# Designing a minibinder for an NmrA family protein

Target, an NmrA family NAD(P)-binding protein from Streptosporangiaceae: MARLGLPATFLRPVSFMENYTGGYHLHDGAVATAFAADTPQQIMAVDDVGAFAALAFARPGEWIGRAVDLAGDELTPRRIAAAISEAIGRPLPYVRIPIEVIAQAGEEFAYAYTWLNERGYRADVAFTRALHPGLMDLRTWLRRTGAAQIAGFLAGRQDR

Starting binder, 74 residues: MRRSLFLKFIRIDGKLIYIYRDKEGGRERIVAVFFPKYSVSPRTLRLLRRVVTAYILRYRFFPDGDFRRVFRRR

This is the structural model for those sequences.
């Protein structure tokens, strides 16, 4: 990428908090993913990626040629489910989807989950926050936006 | 263990933003930016933030990405 002749900044976000706002991670009254319940995951809000893009545009001399891994928070899936339950005032248990079930939808999905369960994420949350002090952790994002979106999804349900 | 490199090109006010998957487990990457020779106003910076955010929300991707395809049955 840097050899394409374009001045570039590489922003490498972790998994998105918004994945928990609908039927992607909310199934049958539970938070359900293929991640091991006690293996920490790194997450960030999509709006914070937008903030980093704006920073890169504002300060090109500082950002050109850099690749930065970005993370807003680091929690286990069990703790993510607990934080969501607290924020919406309703219990949502964590349920692990077997990798075999994921593989039926596509080997690339099973590969990604296996890789992340074994290798983890490599961002530095404290470093990310130093670059953008307004960076949201999960509870802040839930308070500002996420809880309302999740509650709305659950209440609106798929009406089926 | 190979991954598709997916490249999405966004042009906003002469700025380029690329979105593609990382080869290491399908993590999304945003390659953001070429820079013109002139300054970028605070208004333009706010627009850039909003457009990048909206595009990513519309274009959310794996690695723990879009399970709706996995569990959406017809």
């Amino acid at each position: 990428m840097a050899r394409l002749g374009l001045p570039a900044t590489f922003l490498r976000p972790v998994s998105f908090m918004e994945n928990y706002t609908g039927g992607y991670h909310l199934h049958d009254g539970a938070v359900a993913t293929a991640f091991a319940a006690d293996t920490p995951q790194q997450i960030m809000a999509v709006d914070d990626v937008g903030a980093f893009a704006a920073l890169a545009f504002a300060r090109p001399g500082e950002w050109i040629g850099r690749a930065v891994d970005l993370a807003g928070d680091e929690l286990t899936p069990r703790r993510i489910a607990a934080a969501i339950s607290e924020a919406i005032g309703r219990p949502l248990p964590y349920v692990r989807i077997p990798i075999e079930v994921i593989a039926q939808a596509g080997e690339e999905f099973a590969y990604a989950y296996t890789w992340l369960n074994e290798r983890g994420y490599r961002a530095d949350v404290a470093f990310t926050r130093a670059l953008h002090p307004g960076l949201m952790d999960l509870r802040t994002w839930l308070r500002r936006t996420g809880a309302a979106q999740i509650a709305g999804f659950l209440a609106g349900r798929q009406d089926r | 263990m190979r991954r598709s490199l997916f490249l999405k090109f966004i042009r906003i006010d002469g700025k380029l933003i690329y979105i593609y998957r990382d080869k290491e487990g399908g993590r999304e990457r945003i390659v953001a930016v070429f820079f013109p020779k002139y300054s970028v106003s605070p208004r333009t910076l706010r627009l850039l933030r909003r457009v990048v955010t909206a595009y990513i929300l519309r274009y959310r991707f794996f690695p723990d990405g879009d399970f709706r395809r996995v569990f959406r049955r017809r």

The site spans a target strand (Ala8 to Pro13), a largely nonpolar helical face (Val46 to Ala58), and a region including Phe16, Tyr24, Glu108 and Phe109. All structures are computed, as is each verdict on whether a mutation helps, harms or maintains binding; none is measured. Each mutant is made from the current lead, the best binder so far, and its mutations carry forward only if it takes that place.

1. What does p.Arg29Ile/p.Val33Leu, in the binder's third strand, do? It far outperforms the start in silico and becomes the current lead. The start cannot be placed reliably on the target. Now Ile29 rests against target Pro13 and Phe16, while Leu33 pairs its backbone with target Thr9 and touches target Leu11, Ala53 and Phe57. Shedding a charge and lengthening a hydrophobic side chain plausibly suit these nonpolar patches, though neither mutation is tested alone.

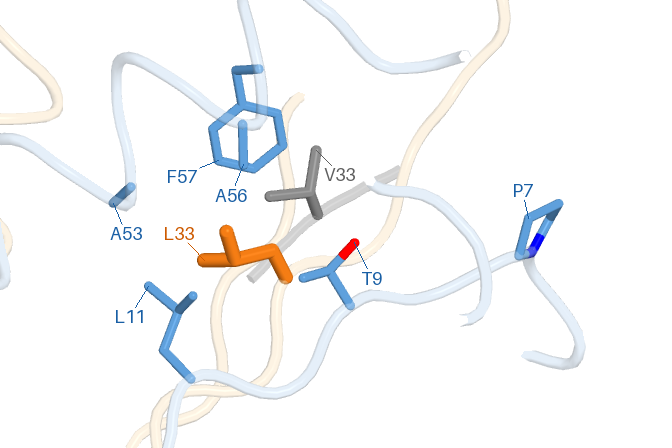
The p.Val33Leu site, with the old side chain gray, the new one orange, and target residues including Thr9, Leu11 and Phe57 blue. Dashes in these pictures mark polar contacts in a single prediction; the discussion ignores those that don't recur across predictions.

2. How does p.Ala32Leu/p.Leu33Ile/p.Phe35Tyr fare, in that strand and the following loop? Predicted affinity is much lower. Position 32 still meets target Phe10, but Ile33 loses its packing against target Thr9. Tyr35 gains hydrogen bonds to target Thr9 and Ala56 while giving up target Phe57 and the backbone bond to target Pro7. Binder Phe34 also leaves target Leu4 and Leu6, suggesting a poorly seated strand end.

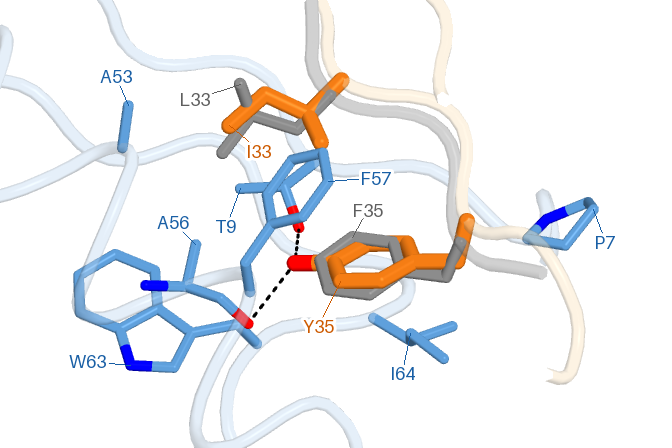
Mutations p.Leu33Ile/p.Phe35Tyr beside target Pro7, Thr9, Ala56 and Phe57.

3. What follows from p.Gly25Arg/p.Thr53Ser/p.Ile56Val, in a loop and the first helix? The modelled interaction gets stronger, making this the current lead. Where glycine only grazed target Trp115, Arg25 lies against it and forms a salt bridge with target Asp69, despite nearby target Arg12 and Arg122. Ser53 trades threonine's packing against target Asp47 for hydrogen bonds to the target backbone at Val46, Asp47 and Gly50. Val56 keeps target Phe16 and Val46 but loses Val49. The added polar contacts may explain the gain.

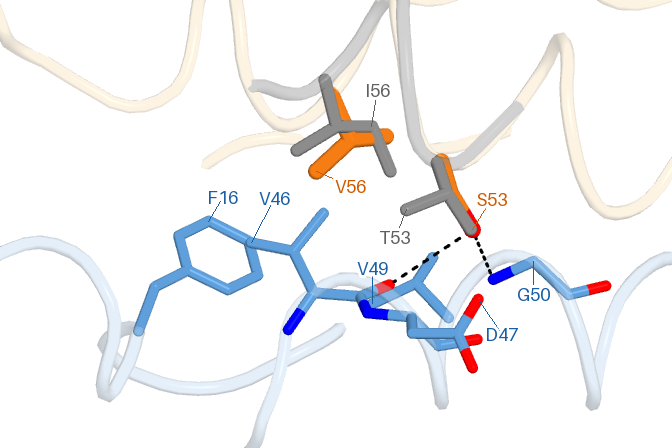
Mutations p.Thr53Ser/p.Ile56Val with target Phe16, Val46, Asp47 and Gly50.

4. Does p.Met1Lys/p.Leu45Trp change the prediction? It comes out far behind, in a different pose. Position 1 makes no lasting contact either way. Leu45, in the first helix, sits against target Ala54, Phe57 and Ala58, whereas Trp45 holds none of them. The indole may be too bulky for this close fit.

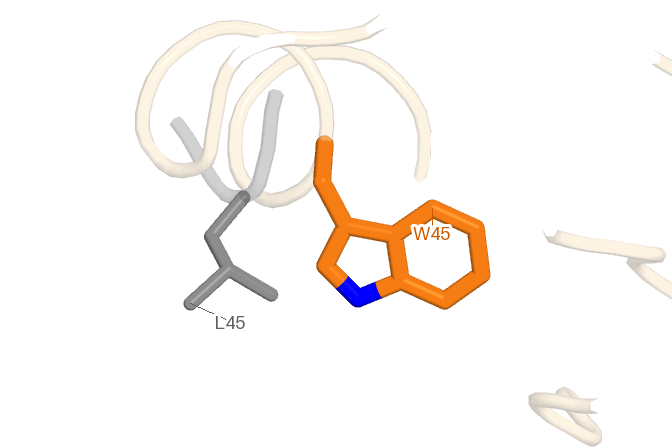
Mutation p.Leu45Trp, with the current lead overlaid on the mutant's pose and no target residue in drawing range.

5. What happens with p.Phe34Ile/p.Leu45Gly? The mutant underperforms heavily in silico. Phe34 covers target Leu4, Leu6 and Ala8, but Ile34 only brushes the surface, and Gly45 has no side chain to replace leucine's. The pose shifts: binder Leu47 and Leu57 find new contacts, while binder Arg49 loses its salt bridge to target Asp47. Lost hydrophobic bulk is a likely cause.

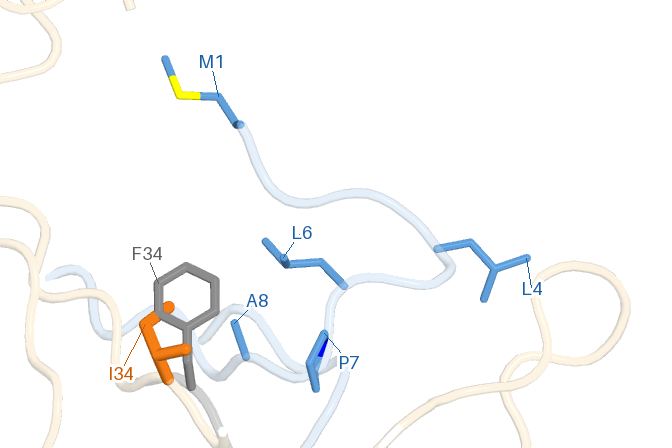
Mutation p.Phe34Ile near target Leu4, Leu6, Pro7 and Ala8.

6. How does p.Val31Leu/p.Phe67Met compare? Predicted affinity is about the same, and the current lead stays. Leu31 retains the strand's backbone bond to target Leu11 and adds packing against target Leu11, Pro13 and Val49. In the second helix, Met67 keeps target Ile102 but loses Ala105 and Phe109. Gain and loss may cancel, or both may matter little.

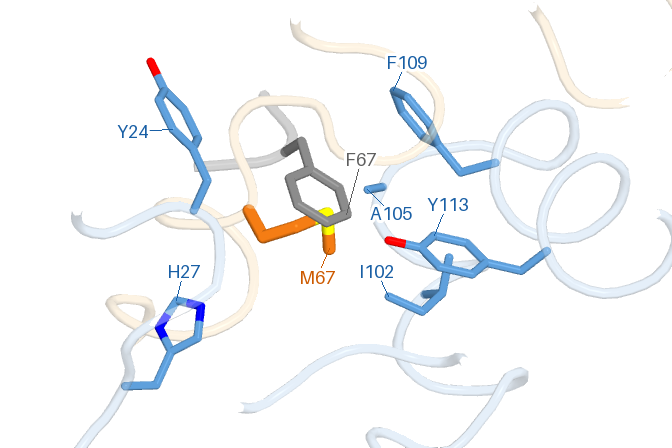
Mutation p.Phe67Met with target Ile102, Ala105 and Phe109.

7. What is the effect of p.Ile30Arg/p.Phe35His, in and just after the third strand? It comes out ahead in the prediction and becomes the current lead. Arg30 gives up target Phe10 but hydrogen-bonds to the backbone of target Pro13, despite lying against positively charged target Arg12. His35 keeps most of phenylalanine's contacts, including the backbone bond to target Pro7, and adds a hydrogen bond to target Thr9. These bonds may outweigh the loss of binder Arg25's salt bridge and binder Tyr38's packing.

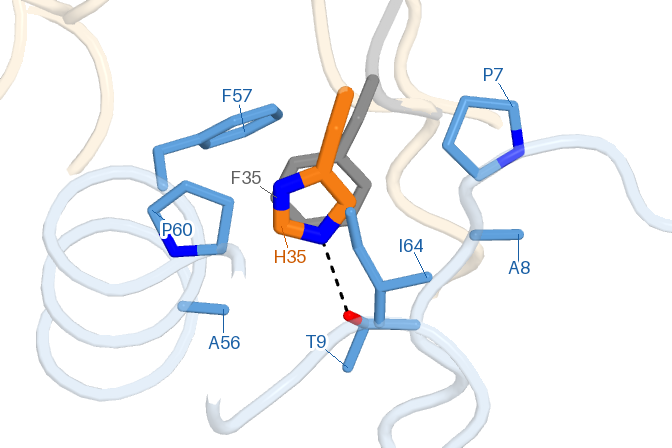
Mutation p.Phe35His among target Pro7, Thr9, Phe57 and Ile64.

8. Where does p.Arg49His/p.Leu57Asn, in the first helix, leave the design? The modelled interaction gets much weaker, and the pose changes. Arg49 had paired with target Asp47, and Leu57 had touched target Glu18 and Val46; neither replacement holds a contact. Histidine, shorter and mostly neutral, probably cannot sustain the salt bridge, and asparagine offers little nonpolar surface.

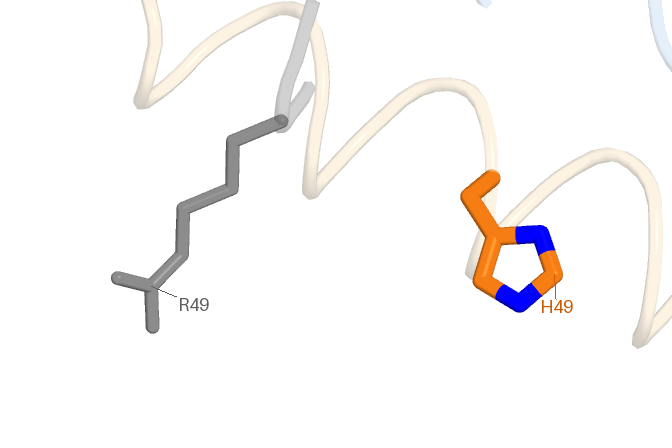
Mutation p.Arg49His, with the current lead superposed on the mutant's pose and no target residue near enough to show.

9. What comes of the loop mutations p.Asp22Leu/p.Asp66Asn? The mutant roughly ties in silico and is not kept. Position 22 has no stable target contact either way. Asn66 still touches target Ala105 without aspartate's backbone hydrogen bond, and binder Arg27 touches target Glu108 without its former salt bridge. Neither polar link appears essential.

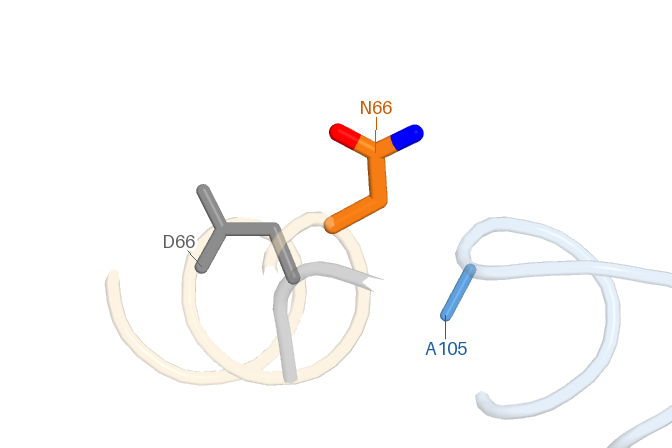
Mutation p.Asp66Asn next to target Ala105.

10. How does the design respond to p.Lys15Pro/p.Glu24Asp/p.Phe61Gly? Predicted affinity is far lower, with the binder docked differently. Lys15, in the second strand, had leaned on target Phe57, and loop residue Phe61 on target Tyr24. Both contacts vanish, while position 24 has none to lose. Proline may disrupt the strand, and glycine may loosen the loop as well as removing its ring.

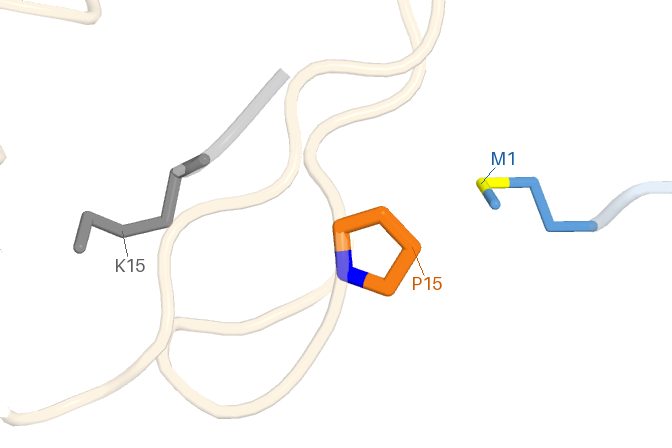
Mutation p.Lys15Pro and target Met1, with the current lead overlaid on the mutant's pose.

11. What about p.Arg25Lys/p.Arg49Ser/p.Phe62Gly? It falls far behind in the prediction and adopts another pose. Gone are Arg25's contacts with target Trp115 and Arg122, Arg49's salt bridge, and loop residue Phe62's fit against target Glu108, Phe109 and Ala112. Losing a charge pair and an aromatic ring could each contribute, but the effects cannot be separated.

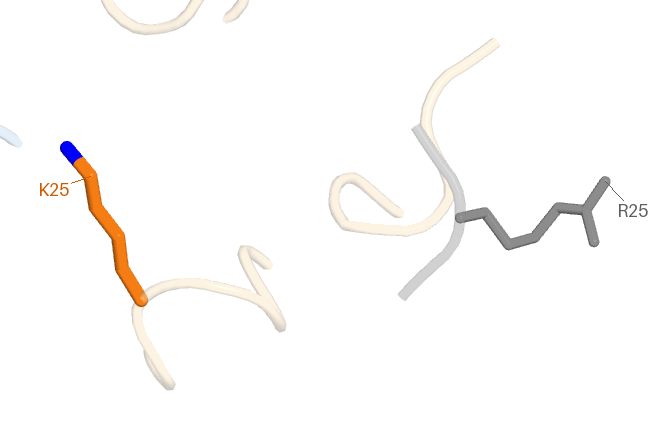
Mutation p.Arg25Lys, with the current lead placed on the mutant's pose and no target residue within drawing distance.

12. What does p.Phe34Met/p.Arg49His/p.Phe71Tyr yield? A much weaker modelled interaction results, in a different pose. Position 34 loses target Leu6 and Ala8, position 49 loses target Asp47, and position 71, in the second helix, loses target His27 and Ile97. Replacement of Arg49 is shared with mutants 8 and 11, making it a suspect, although it is never isolated.

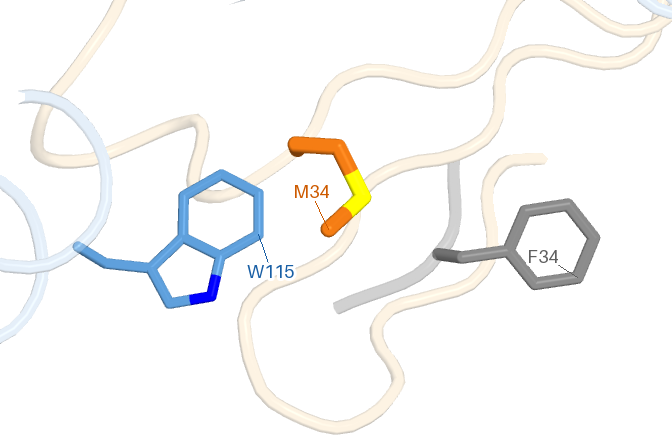
Mutation p.Phe34Met and target Trp115, with the current lead superposed on the mutant's pose.

13. How does p.Met1Tyr/p.Phe67Leu/p.Phe71Thr perform? It finishes about level in the prediction, so the current lead stays. Tyr1 picks up target Glu107. Leu67 keeps target Tyr24 and exchanges target His27, Ala105 and Phe109 for Ile102. Thr71 retains target His27 and Ile97, hydrogen-bonding to the histidine. The second helix seems able to manage without these aromatic rings.

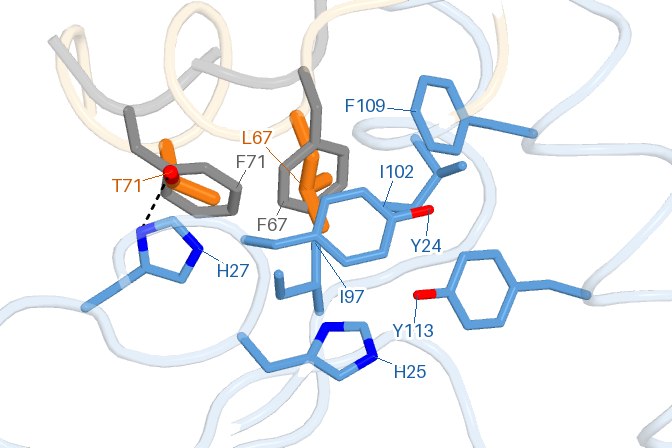
Mutations p.Phe67Leu/p.Phe71Thr with target Tyr24, His27, Ile97 and Ile102.

14. What results from p.Arg27Trp/p.Val31Met/p.Leu45Ile? It underperforms in silico. Loop residue Trp27 replaces the salt bridge to target Glu108 with packing against target Glu108, Tyr111 and Ala112, and Met31 preserves the backbone pairing. Ile45, branched nearer its backbone than leucine, misses target Phe57, and binder Ser53 loses its bond to target Gly50. New contacts from binder Lys23 and Glu28 apparently do not compensate.

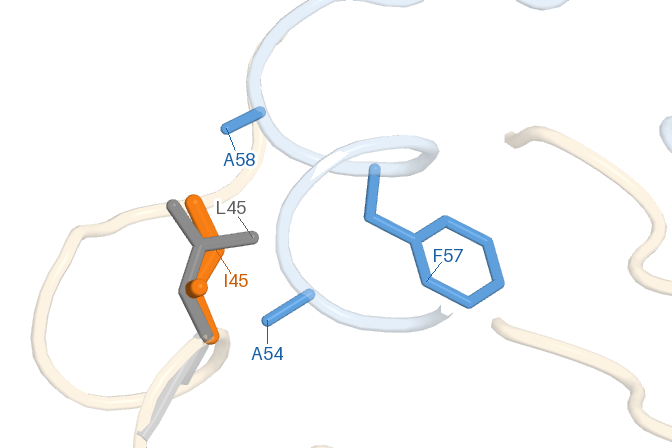
Mutation p.Leu45Ile beside target Ala54, Phe57 and Ala58.

15. How does p.Arg27Ala/p.Leu33Tyr/p.Leu57Val turn out? Predicted affinity is much lower, and no reliable pose emerges. In the current lead, Arg27 pairs with target Glu108, Leu57 meets target Glu18 and Val46, and Leu33 nestles among target Leu11, Ala53 and Phe57. Tyrosine may be too large and polar for that hollow, but there are no dependable new contacts to check this against.

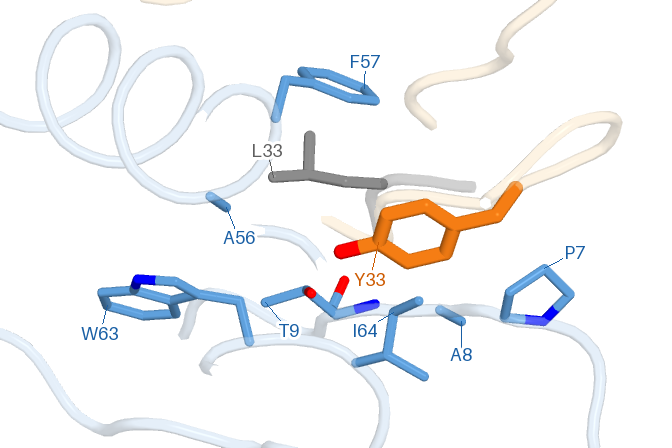
Mutation p.Leu33Tyr, laid onto the current lead's pose, near target Thr9, Ala56 and Phe57.

16. What does the prediction make of p.Leu45Phe/p.Phe61Lys? The mutant comes out far behind, with an altered pose. Phe45 makes none of leucine's contacts with target Ala54, Phe57 and Ala58, and Lys61 loses target Tyr24. A rigid ring may crowd the first spot, while a charged chain may poorly replace a ring at the second.

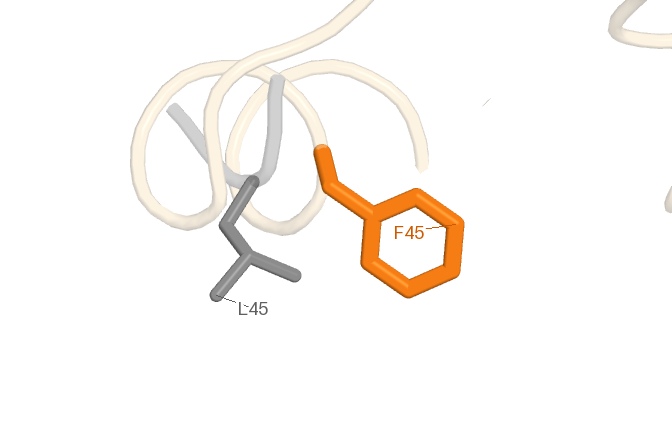
Mutation p.Leu45Phe, with the current lead overlaid on the mutant's pose and no target residue close enough to appear.

17. Does p.Val52Ala/p.Arg69Val, with a mutation in each helix, make a difference? The modelled interaction gets far weaker. Val52 fits against target Gly50 and Ala53, which Ala52 scarcely reaches. Binder position 69 has no lasting contact either way, and binder Arg27 and Phe62 both lose interactions with target Glu108. Valine probably fills space left by the small target residues, though an indirect effect from position 69 remains possible.

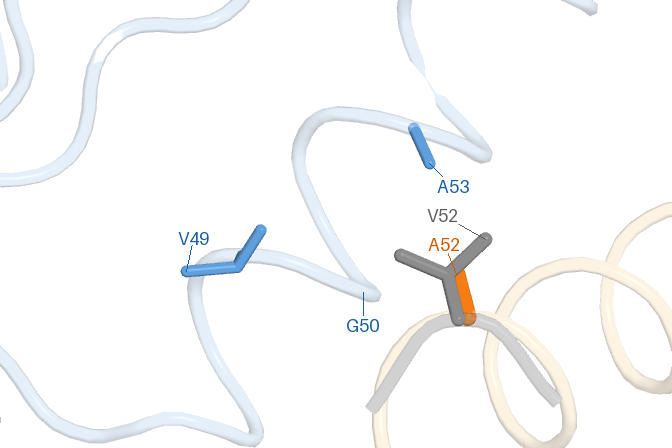
Mutation p.Val52Ala facing target Val49, Gly50 and Ala53.

18. Where does p.Leu45Phe/p.Arg60Tyr stand? It greatly underperforms in silico and docks differently. Phe45 again lacks leucine's contacts. Loop residue Arg60 had lain along target Phe16 and Glu18 and hydrogen-bonded to target Asn19; Tyr60 does neither. Since mutant 16 also carries Phe45, the cost of changing Arg60 is uncertain.

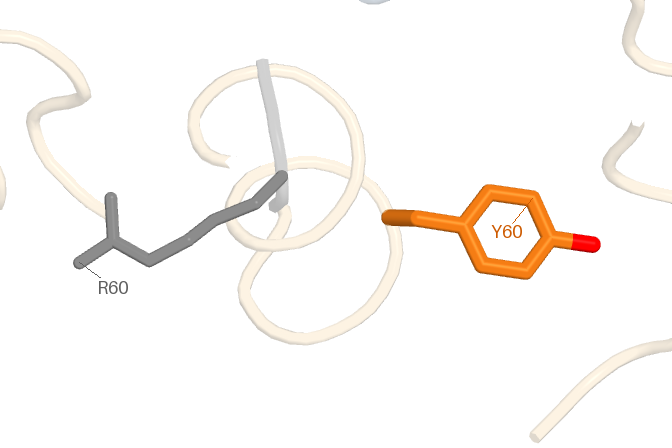
Mutation p.Arg60Tyr, with the current lead placed on the mutant's pose and no target residue in drawing range.

19. What happens with p.His35Trp/p.Val70Trp? Predicted affinity is far lower, and the pose changes. Trp35 leaves histidine's niche around target Pro7, Thr9 and Phe57 and meets target Phe16 instead. In the second helix, Trp70 loses valine's contacts with target Val101, Gln104 and Ala105. Either indole could be too large for the original arrangement.

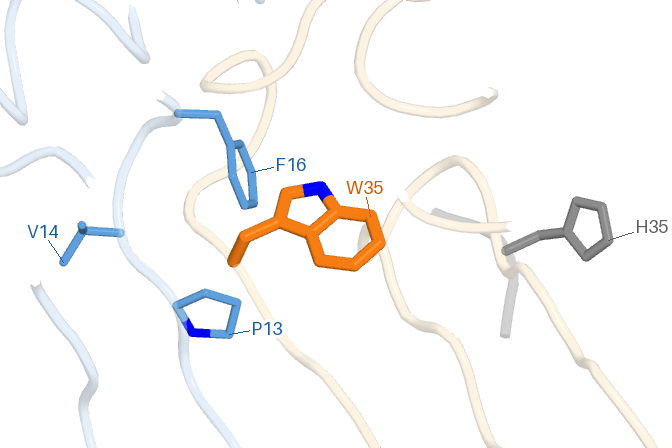
Mutation p.His35Trp near target Pro13, Val14 and Phe16, with the current lead superposed on the mutant's pose.

The best design overall is mutant 7, carrying p.Gly25Arg/p.Arg29Ile/p.Ile30Arg/p.Val33Leu/p.Phe35His/p.Thr53Ser/p.Ile56Val. It far outperforms the start in silico, with a confidently predicted interface.

Its sequence: MRRSLFLKFIRIDGKLIYIYRDKERGREIRVALFHPKYSVSPRTLRLLRRVVSAYVLRYRFFPDGDFRRVFRRR

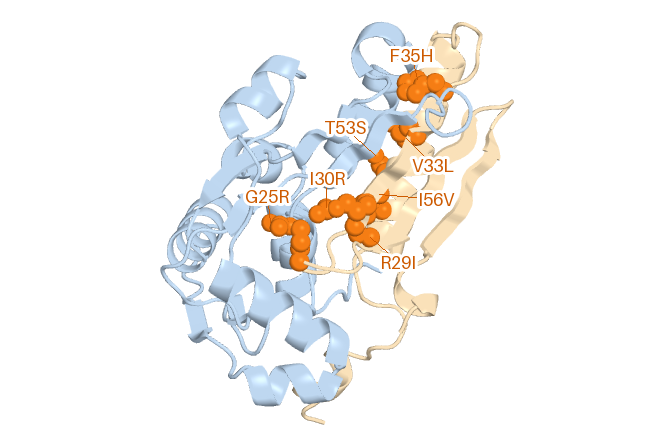
The final complex, with the target pale blue, the binder pale orange, and side chains that differ from the start as orange spheres.

Against this target, the predictions favor a binder strand and adjoining loop whose positions 31, 33 and 35 pair with the target backbone at Leu11, Thr9 and Pro7. The preferred binder side chains there are hydrophobic Ile29, Leu33 and Phe34, with hydrogen-bonding Arg30 and a compact polar ring at His35. In the first helix, they favor aliphatic Leu45, Val52, Val56 and Leu57, a small hydroxyl at Ser53, and positively charged Arg49 opposite target Asp47. Aromatic binder residues Phe61 and Phe62 extend the interface to target Tyr24 and Phe109, while binder positions 67 and 71 tolerate some smaller side chains.

The predictions disfavor rings at binder positions 33 and 45, larger rings at 35, loss of the charge at 49, and trimming the nonpolar side chains at 34, 45, 52, 57, 61 or 62. Every mutant combines several mutations, so each of these preferences remains an inference.